# Antibody variants against an HTH arsR-type domain-containing protein

The target is an HTH arsR-type domain-containing protein: MMTVGSGLSSRQSKILNDFENELDVLTALADDKRQHLITLLCEHSREGLTVSEITRMMPITQPAVSHHLKILRKAGLVTYDKRGLESIYRLTLREPFERLEKNIHAMSVWIN

The starting antibody Fv, numbered sequentially along each chain: VH: EVTLKESGPALVKPTQTLTLTCTFSGFSLSTSGMGVGWIRQPPGKALEWLANIKGIGGKYYNPSLKNRLTISKDTSKNQVVLTMTNMDPVDTATYYCARLWWGYFAVWGQGTMVTVSS VL: DIQMTQSPSSLSASVGDRVTITCLASEDIYTELAWYQQKPGKAPKLLIYAASNLESGVPSRFSGSGSGTDYTLTISSLQPEDFATYYCQQQSSSPLTFGGGTKVEIK

Folding the sequences together gives this model.
């Protein structure tokens, strides 16, 4: 049960607000195709993957791949580097996951 | 070669819990991207998605029915089980399980008719 | 939720006719759409995935096209075995949703 209103300390309010700011990360992770995309990028973490390479590994079209990568990138979960005309995508999970971990831990301690 | 078969009661009384089992062969839930979905179709009406379960990944429920549905798997038996609580006459339908392939229902079982009446 | 509006709800056609069925999504689904065929008393059968890819064993008279919100299933020369109900289904976003169906009947 969640307590709302003037019963929250400044610290408690900040913790809850920080959690709400992680909605992009949570939303990006809550899709089975994006979860598989993350798995592919984990398997190819050293070399990364282009959109064309990903499209050959999944039974979806290049517009769908680009859409999912855009969602992941906006959430900070992937980035890309240019190599000529191609964009090479790689995971950037550390910073978003560390933020989420700290926020979840803070909430679990507070709600006890 | 891929087959799925639904089993469960043909008749359920209102308020009872429906338990349906999907027994499949010709594919493994351990394979990436594989899953089983449940879809129903009331007589003469359109298809309605109920739930998916993936071998690698999570469970997904139709939010309009989320409080009533539970999906589970037994990978060793090649079975997926759907439980639906508080059955009502409007839930009368043919219930299908289907092999989920990247969000598409590639192979369907023959379906099982479930009638809900007193 | 992404709503799928399928039209027409039914149509009558003769063997050899070109038949076009449309499916309109309430928002962009990025070609993440399937078409199914269902004959009376039978389970649905997947015809097309990813908007335009023919499933194995499906006759080449079936084709799919579209992008964004507008998608079309075409049967170039209707055969006797094609009289059925056709459904579209989006898989871009949960919950997965089907169109209302198009019943294709003999004229």
């Amino acid at each position: 049960m969640m307590t709302v209103g003037s019963g929250l300390s400044s610290r408690q309010s900040k913790i809850l607000n920080d959690f709400e700011n992680e909605l992009d990360v949570l939303t990006a992770l809550a899709d089975d195709k994006r979860q598989h995309l993350i798995t592919l990028l984990c398997e190819h973490s050293r070399e990364g993957l282009t959109v064309s390479e990903i499209t050959r590994m999944m039974p979806i079209t290049q517009p769908a791949v680009s859409h999912h990568l855009k969602i992941l990138r906006k959430a900070g979960l992937v980035t890309y580097d240019k190599r000529g005309l191609e964009s090479i995508y790689r995971l950037t999970l550390r910073e978003p996951f560390e933020r989420l971990e700290k926020n979840i831990h803070a909430m679990s301690v507070w709600i006890n | 070669e891929v087959t799925l078969k639904e089993s469960g009661p043909a008749l359920v009384k209102p308020t009872q819990t429906l338990t349906l089992t999907c027994t499949f062969s010709g594919f493994s839930l351990s394979t990436s991207g594989m899953g089983v979905g449940w879809i129903r179709q009331p007589p003469g009406k359109a298809l309605e998605w109920l739930a998916n379960i993936k071998g690698i990944g999570g469970k997904y429920y139709n939010p309009s029915l989320k409080n009533r549905l539970t999906i589970s798997k037994d990978t060793s038996k090649n079975q997926v089980v759907l439980t639906m609580t508080n059955m009502d006459p409007v839930d009368t339908a043919t219930y299908y399980c289907a092999r989920l392939w990247w969000g598409y229902f590639a192979v369907w079982g023959q379906g099982t008719m479930v009638t809900v009446s007193s | 939720d992404i709503q799928m509006t399928q039209s027409p709800s039914s149509l009558s056609a003769s063997v050899g006719d070109r038949v076009t069925i449309t499916c309109l999504a309430s928002e962009d689904i990025y070609t993440e759409l399937a078409w199914y065929q269902q004959k009376p008393g039978k389970a649905p059968k997947l015809l097309i995935y990813a908007a335009s890819n023919l499933e194995s064993g499906v006759p080449s008279r079936f084709s799919g096209s579209g992008s964004g919100t507008d998608y079309t299933l075409t049967i170039s020369s209707l055969q006797p075995e094609d009289f059925a109900t056709y459904y579209c289904q989006q898989q871009s976003s949960s919950p997965l949703t089907f169109g209302g169906g198009t019943k294709v009947e003999i004229k």

All structures here are computer models, and the binding outcomes are predicted from them rather than measured.

## CDR-H3, CDR-L1 and the VL framework

Trial 1. What does VH p.Tyr104His + VL p.Glu32Gln do to the starting design?

Result: Predicted binding is weaker, so the starting design remains the parent sequence, the best so far. In the parent, VH Tyr104 in CDR-H3 grazes target Pro59, while VL Glu32 in CDR-L1 forms a salt bridge with target Lys33 and a hydrogen bond to target His68. Losing the charge may matter, but the variant cannot be placed reliably, and neither mutation is isolated.

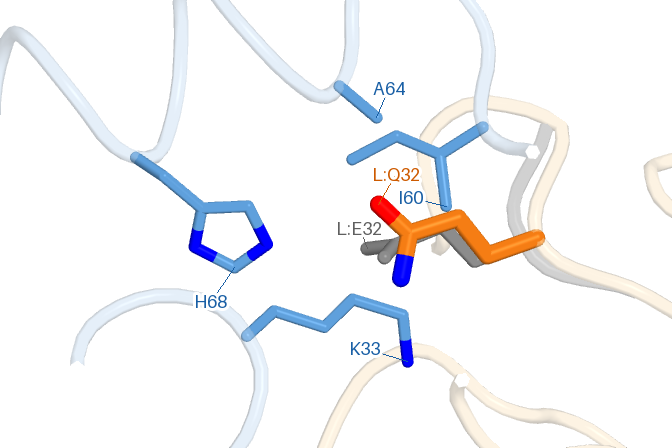
VL p.Glu32Gln near target Lys33, Ala64 and His68, with the old side chain gray, the new one orange and target residues blue. These views use one predicted model apiece and draw its polar contacts as dashes; some don't hold up in repeat predictions, and the text doesn't count them.

Trial 2. How does the framework mutation VL p.Tyr49Met fare?

Result: It is predicted to improve binding and is carried forward. VL Tyr49 only brushes target Pro59, and methionine makes no lasting contact, so the benefit may be indirect. VL Tyr30 gains hydrogen bonds to target Thr61 and His67 and packing against Pro63, while VL Glu32 loses its salt bridge and its bond to target His68.

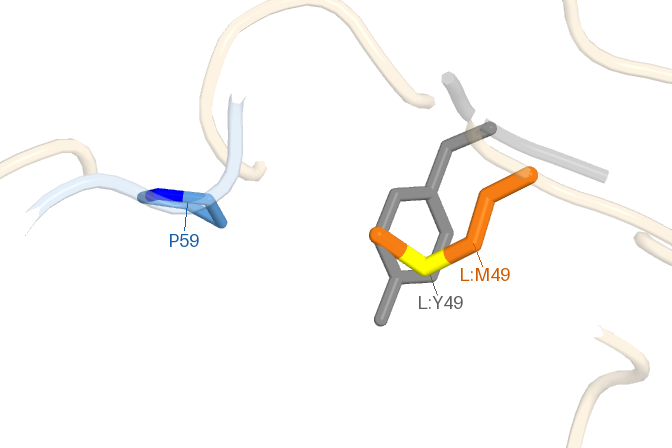
VL p.Tyr49Met beside target Pro59.

## CDR-L1 and neighboring loops

Trial 3. What follows from VL p.Glu32Leu + VL p.Gln91Tyr?

Result: Predicted affinity is far lower. In the parent sequence, VL Glu32 now hydrogen-bonds to the backbone and side chain of target Thr61, and VL Gln91 in CDR-L3 bonds to target Lys33. Leucine may suit this polar spot poorly, though the variant has no dependable model to confirm it.

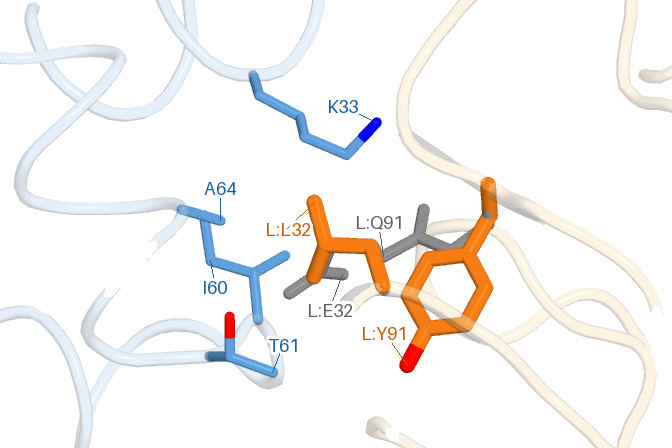
VL p.Glu32Leu + VL p.Gln91Tyr overlaid on the parent's pose, near target Lys33, Ile60, Thr61 and Ala64.

Trial 4. What about VL p.Thr31Ser + VL p.Glu32Gly?

Result: The pair is predicted to impair binding. VL Ser31 still touches target Thr61 but lacks threonine's hydrogen bond. VL Gly32 gives up glutamate's bonds to target Thr61 and its packing against Ile60 and Ala64. Together, the smaller residues probably leave this target loop less supported.

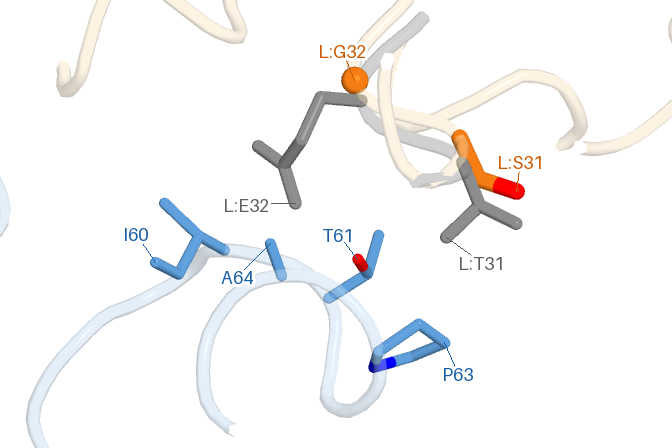
VL p.Thr31Ser + VL p.Glu32Gly with target Ile60, Thr61, Pro63 and Ala64.

Trial 5. What is the effect of VL p.Tyr30Ser?

Result: Predicted binding is much weaker. VL Tyr30 lies against Pro63, Ala64 and His67 on a target helix and hydrogen-bonds to that histidine. Serine is probably too small to cover this surface, and the variant's position on the target is uncertain.

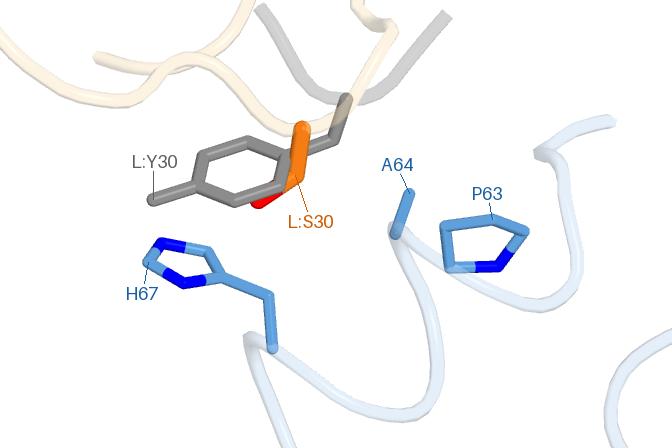
VL p.Tyr30Ser facing target Pro63, Ala64 and His67.

Trial 6. How does VL p.Thr31Leu + VL p.Gln91Tyr compare?

Result: Predicted affinity is higher, and this variant becomes the parent sequence. VL Leu31 loses threonine's hydrogen bond but packs against both target Thr61 and Pro63, whose ring suits a nonpolar partner. VL Tyr91 keeps only the backbone hydrogen bond to target Lys33. Elsewhere, VH Trp102 reaches target Ile60 and VL Glu32 regains its salt bridge. Neither mutation can be credited alone.

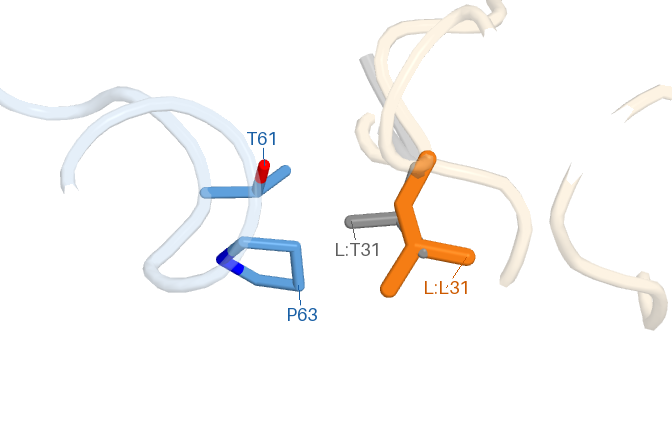
VL p.Thr31Leu beside target Thr61 and Pro63.

Trial 7. What happens with VH p.Ser32Asn + VL p.Tyr30His?

Result: Predicted binding is weaker. In CDR-H1, VH Asn32 rests against target His36, which serine hardly reaches. VL His30 preserves tyrosine's packing partners but loses the hydrogen bond to target His67. The shorter ring may be responsible, although the mutations are not separated.

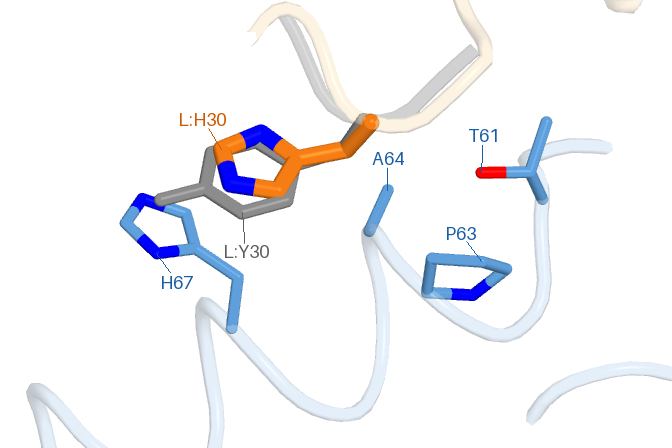
VL p.Tyr30His with target Thr61, Pro63, Ala64 and His67.

## CDR-H2 and the VL loops

Trial 8. What does VH p.Lys54Tyr change?

Result: Predicted affinity is about the same, and the parent sequence stays. In CDR-H2, VH Lys54 forms a salt bridge with target Asp32. Tyrosine instead hydrogen-bonds to that aspartate and packs against it and target His36, apparently an even exchange.

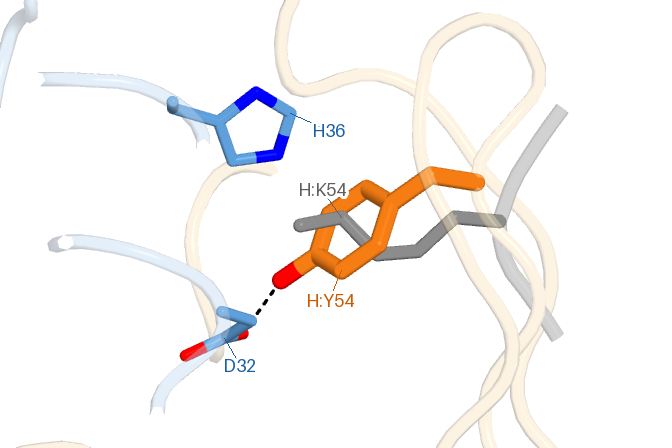
VH p.Lys54Tyr beside target Asp32 and His36.

Trial 9. How does VL p.Leu31Val + VL p.Tyr91Arg fare?

Result: These mutations are predicted to impair binding. The shorter VL Val31 no longer reaches target Pro63. VL Arg91 drops the backbone bond to target Lys33, instead bonding to the backbone of target Pro59 and touching Ile60. VH Trp102 loses its own contact with that isoleucine, and VL Glu32 its salt bridge, so arginine may be disturbing its neighbors.

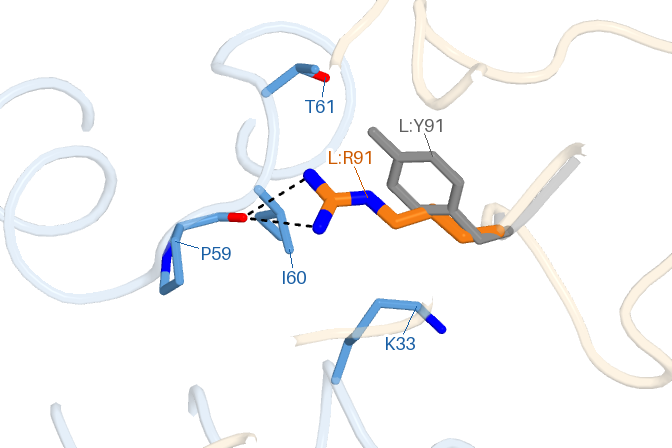
VL p.Tyr91Arg among target Lys33, Pro59, Ile60 and Thr61.

Trial 10. What comes of VH p.Tyr60Arg + VL p.Leu31Ser?

Result: Predicted binding is essentially unchanged, and neither mutation is kept. VH Arg60 forms a salt bridge with target Asp32, where tyrosine simply packs. VL Ser31 loses contact with target Pro63, and VH Trp102 with target Ile60. The new charge pairing may offset the lost packing.

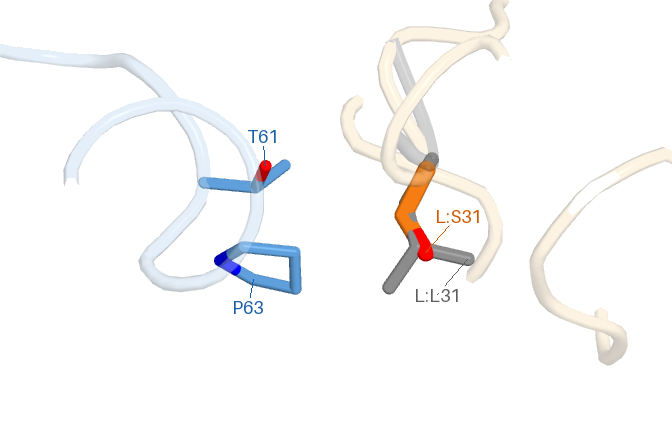
VL p.Leu31Ser near target Thr61 and Pro63.

Trial 11. What about VH p.Lys54Tyr + VL p.Ser92Leu?

Result: Predicted binding is stronger, and both mutations enter the parent sequence. VH Tyr54 again trades a salt bridge for a hydrogen bond and packing around target Asp32 and His36. VL Ser92 only skims target Lys33, whereas leucine lies against target His67. Since VH p.Lys54Tyr alone is neutral, the leucine probably supplies the gain, by itself or together with the tyrosine. Meanwhile, VL Glu32 exchanges its salt bridge for bonds to target Thr61, and VL Leu31 loses contact with target Pro63.

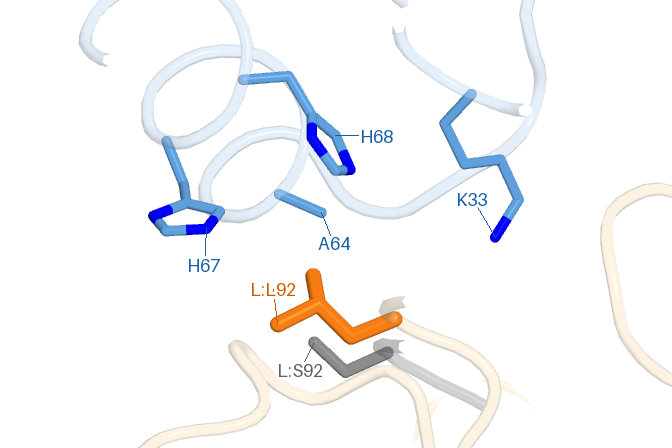
VL p.Ser92Leu with target Lys33, Ala64, His67 and His68.

Trial 12. What does VL p.Ser93Lys do?

Result: Predicted affinity hardly moves, so serine stays. Both side chains only graze target Asp31, which suggests that a nearby opposite charge offers little without close contact. The salt bridge between VL Glu32 and target Lys33 returns, with no evident benefit.

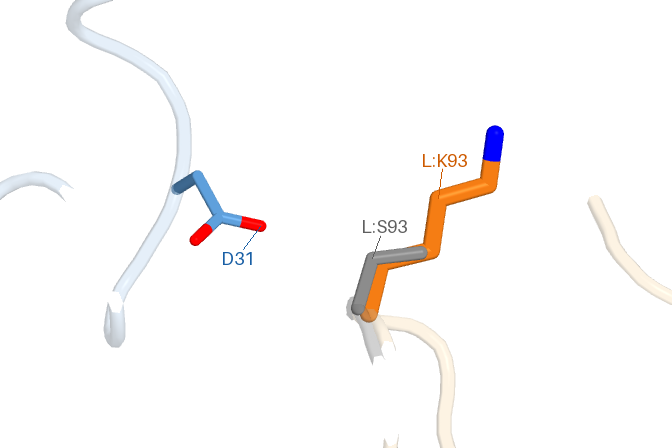
VL p.Ser93Lys near target Asp31.

## CDR-L1 and the VH loops

Trial 13. What is the effect of VL p.Glu32Ser?

Result: Predicted binding is about level, and the parent sequence is retained. VL Glu32 packs against target Ile60, Thr61 and Ala64 and hydrogen-bonds to the threonine, while serine makes only faint contact. The contacts do not explain this tolerance, but glutamate appears dispensable in this parent.

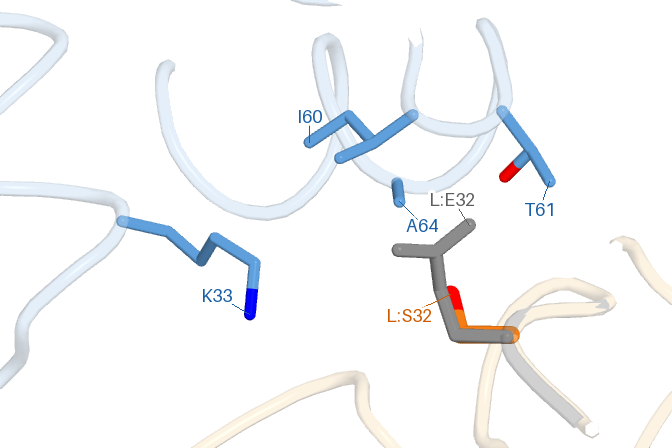
VL p.Glu32Ser among target Lys33, Ile60, Thr61 and Ala64.

Trial 14. How does VL p.Tyr30Phe + VL p.Glu32Ile compare?

Result: Predicted affinity is much lower, and no reliable pose emerges. Phenylalanine lacks the hydroxyl for bonding to target His67, and isoleucine cannot replace glutamate's bonds to target Thr61. Since serine is tolerated at VL position 32, any harm from isoleucine may come from nonpolar bulk, though either mutation could be responsible.

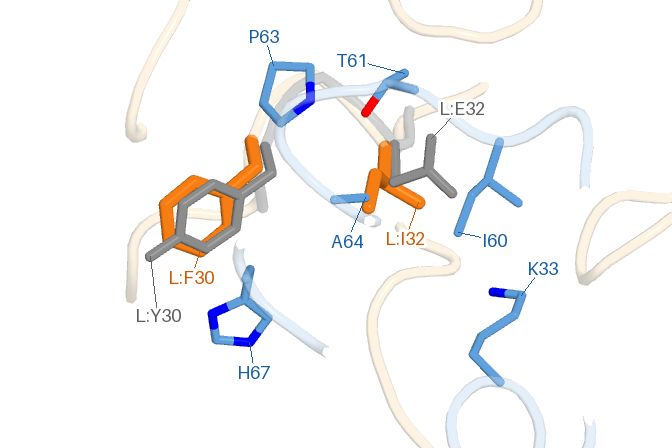
VL p.Tyr30Phe + VL p.Glu32Ile overlaid on the parent's pose, near target Lys33, Thr61, Ala64 and His67.

Trial 15. What happens with VH p.Trp101Leu + VL p.Tyr30Ser?

Result: The combination is predicted to impair binding. In CDR-H3, VH Trp101 sets its broad ring against target Pro59, a contact leucine does not sustain. VL Ser30 keeps the backbone bond to target Thr61 and touches Pro63 and Ala64, but no longer reaches His67. Both losses plausibly contribute.

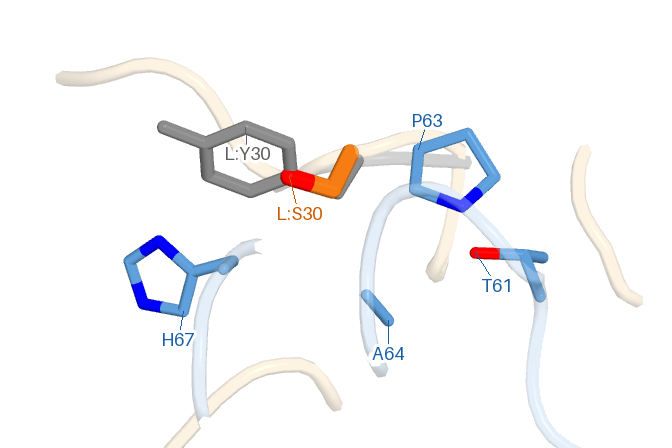
VL p.Tyr30Ser with target Thr61, Pro63, Ala64 and His67.

Trial 16. What does VL p.Tyr30Leu change?

Result: Predicted binding is far weaker. Leucine keeps the backbone bond to target Thr61 and still meets target Pro63, Ala64 and His67, but cannot hydrogen-bond to the histidine. Nonpolar contact alone seems insufficient here, pointing to tyrosine's hydroxyl, its flat ring or both.

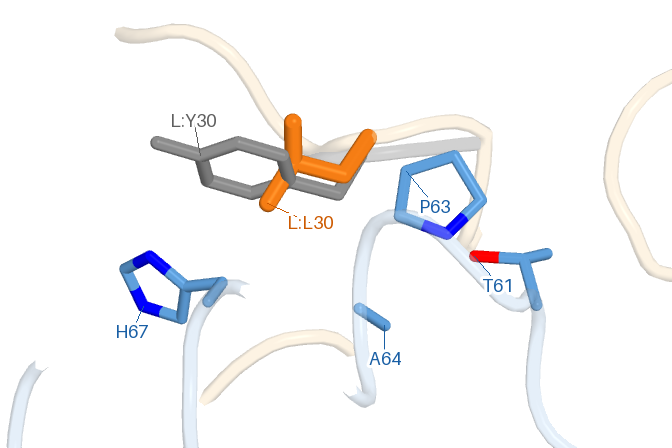
VL p.Tyr30Leu facing target Thr61, Pro63, Ala64 and His67.

Trial 17. What comes of VH p.Ile56Phe + VL p.Glu32Gly?

Result: Predicted affinity is lower. In CDR-H2, the backbone of VH Ile56 hydrogen-bonds to target His36, and phenylalanine replaces that bond with packing. VL Gly32 loses glutamate's bonds and scarcely meets target Thr61. Serine sheds those bonds without penalty, so glycine's flexibility or the VH mutation may be the cause.

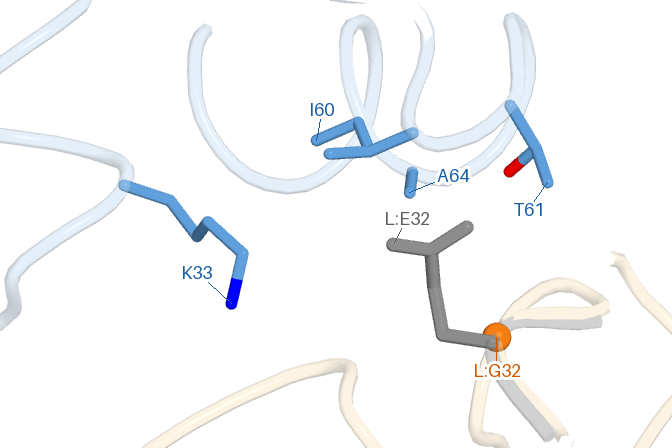
VL p.Glu32Gly among target Lys33, Ile60, Thr61 and Ala64.

## The whole interface

The best design overall comes from trial 11: VH: EVTLKESGPALVKPTQTLTLTCTFSGFSLSTSGMGVGWIRQPPGKALEWLANIYGIGGKYYNPSLKNRLTISKDTSKNQVVLTMTNMDPVDTATYYCARLWWGYFAVWGQGTMVTVSS VL: DIQMTQSPSSLSASVGDRVTITCLASEDIYLELAWYQQKPGKAPKLLIMAASNLESGVPSRFSGSGSGTDYTLTISSLQPEDFATYYCQQYLSSPLTFGGGTKVEIK

It carries VH p.Lys54Tyr + VL p.Thr31Leu + VL p.Tyr49Met + VL p.Gln91Tyr + VL p.Ser92Leu. Its predicted binding is far stronger than the starting design's, and its interface is modeled with moderate confidence.

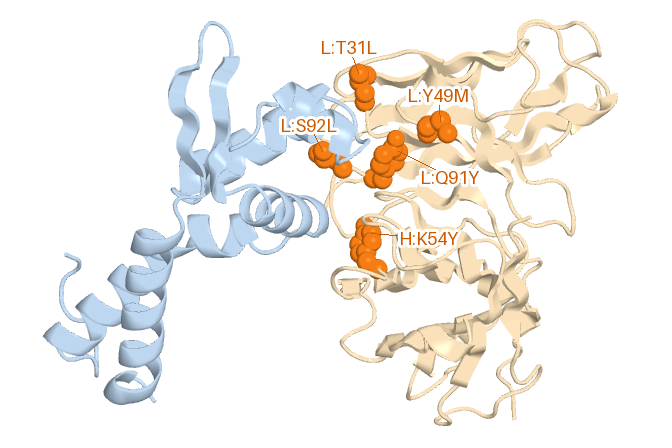
The final complex, with the target pale blue, the binder pale orange and side chains that differ from the start as orange spheres.

The predictions most clearly favor tyrosine at VL position 30, covering target Pro63, Ala64 and His67 and hydrogen-bonding to the histidine, which VL Leu92 also contacts. They also favor VL Met49 in the framework, and VL Leu31 and Tyr91 as a pair.

In the favored design, VH Trp101 and Trp102 supply aromatic surface around target Pro59, and the backbone of VH Ile56 bonds to target His36. Opposite target Asp32, VH positions 54 and 60 appear to accept tyrosine or a positive side chain. VL position 32 accepts the polar glutamate or serine.

The predictions argue against replacing VL Tyr30. On the less direct evidence of paired mutations, they also discourage glycine, glutamine or nonpolar bulk at VL position 32, arginine at VL position 91, leucine at VH position 101 and phenylalanine at VH position 56.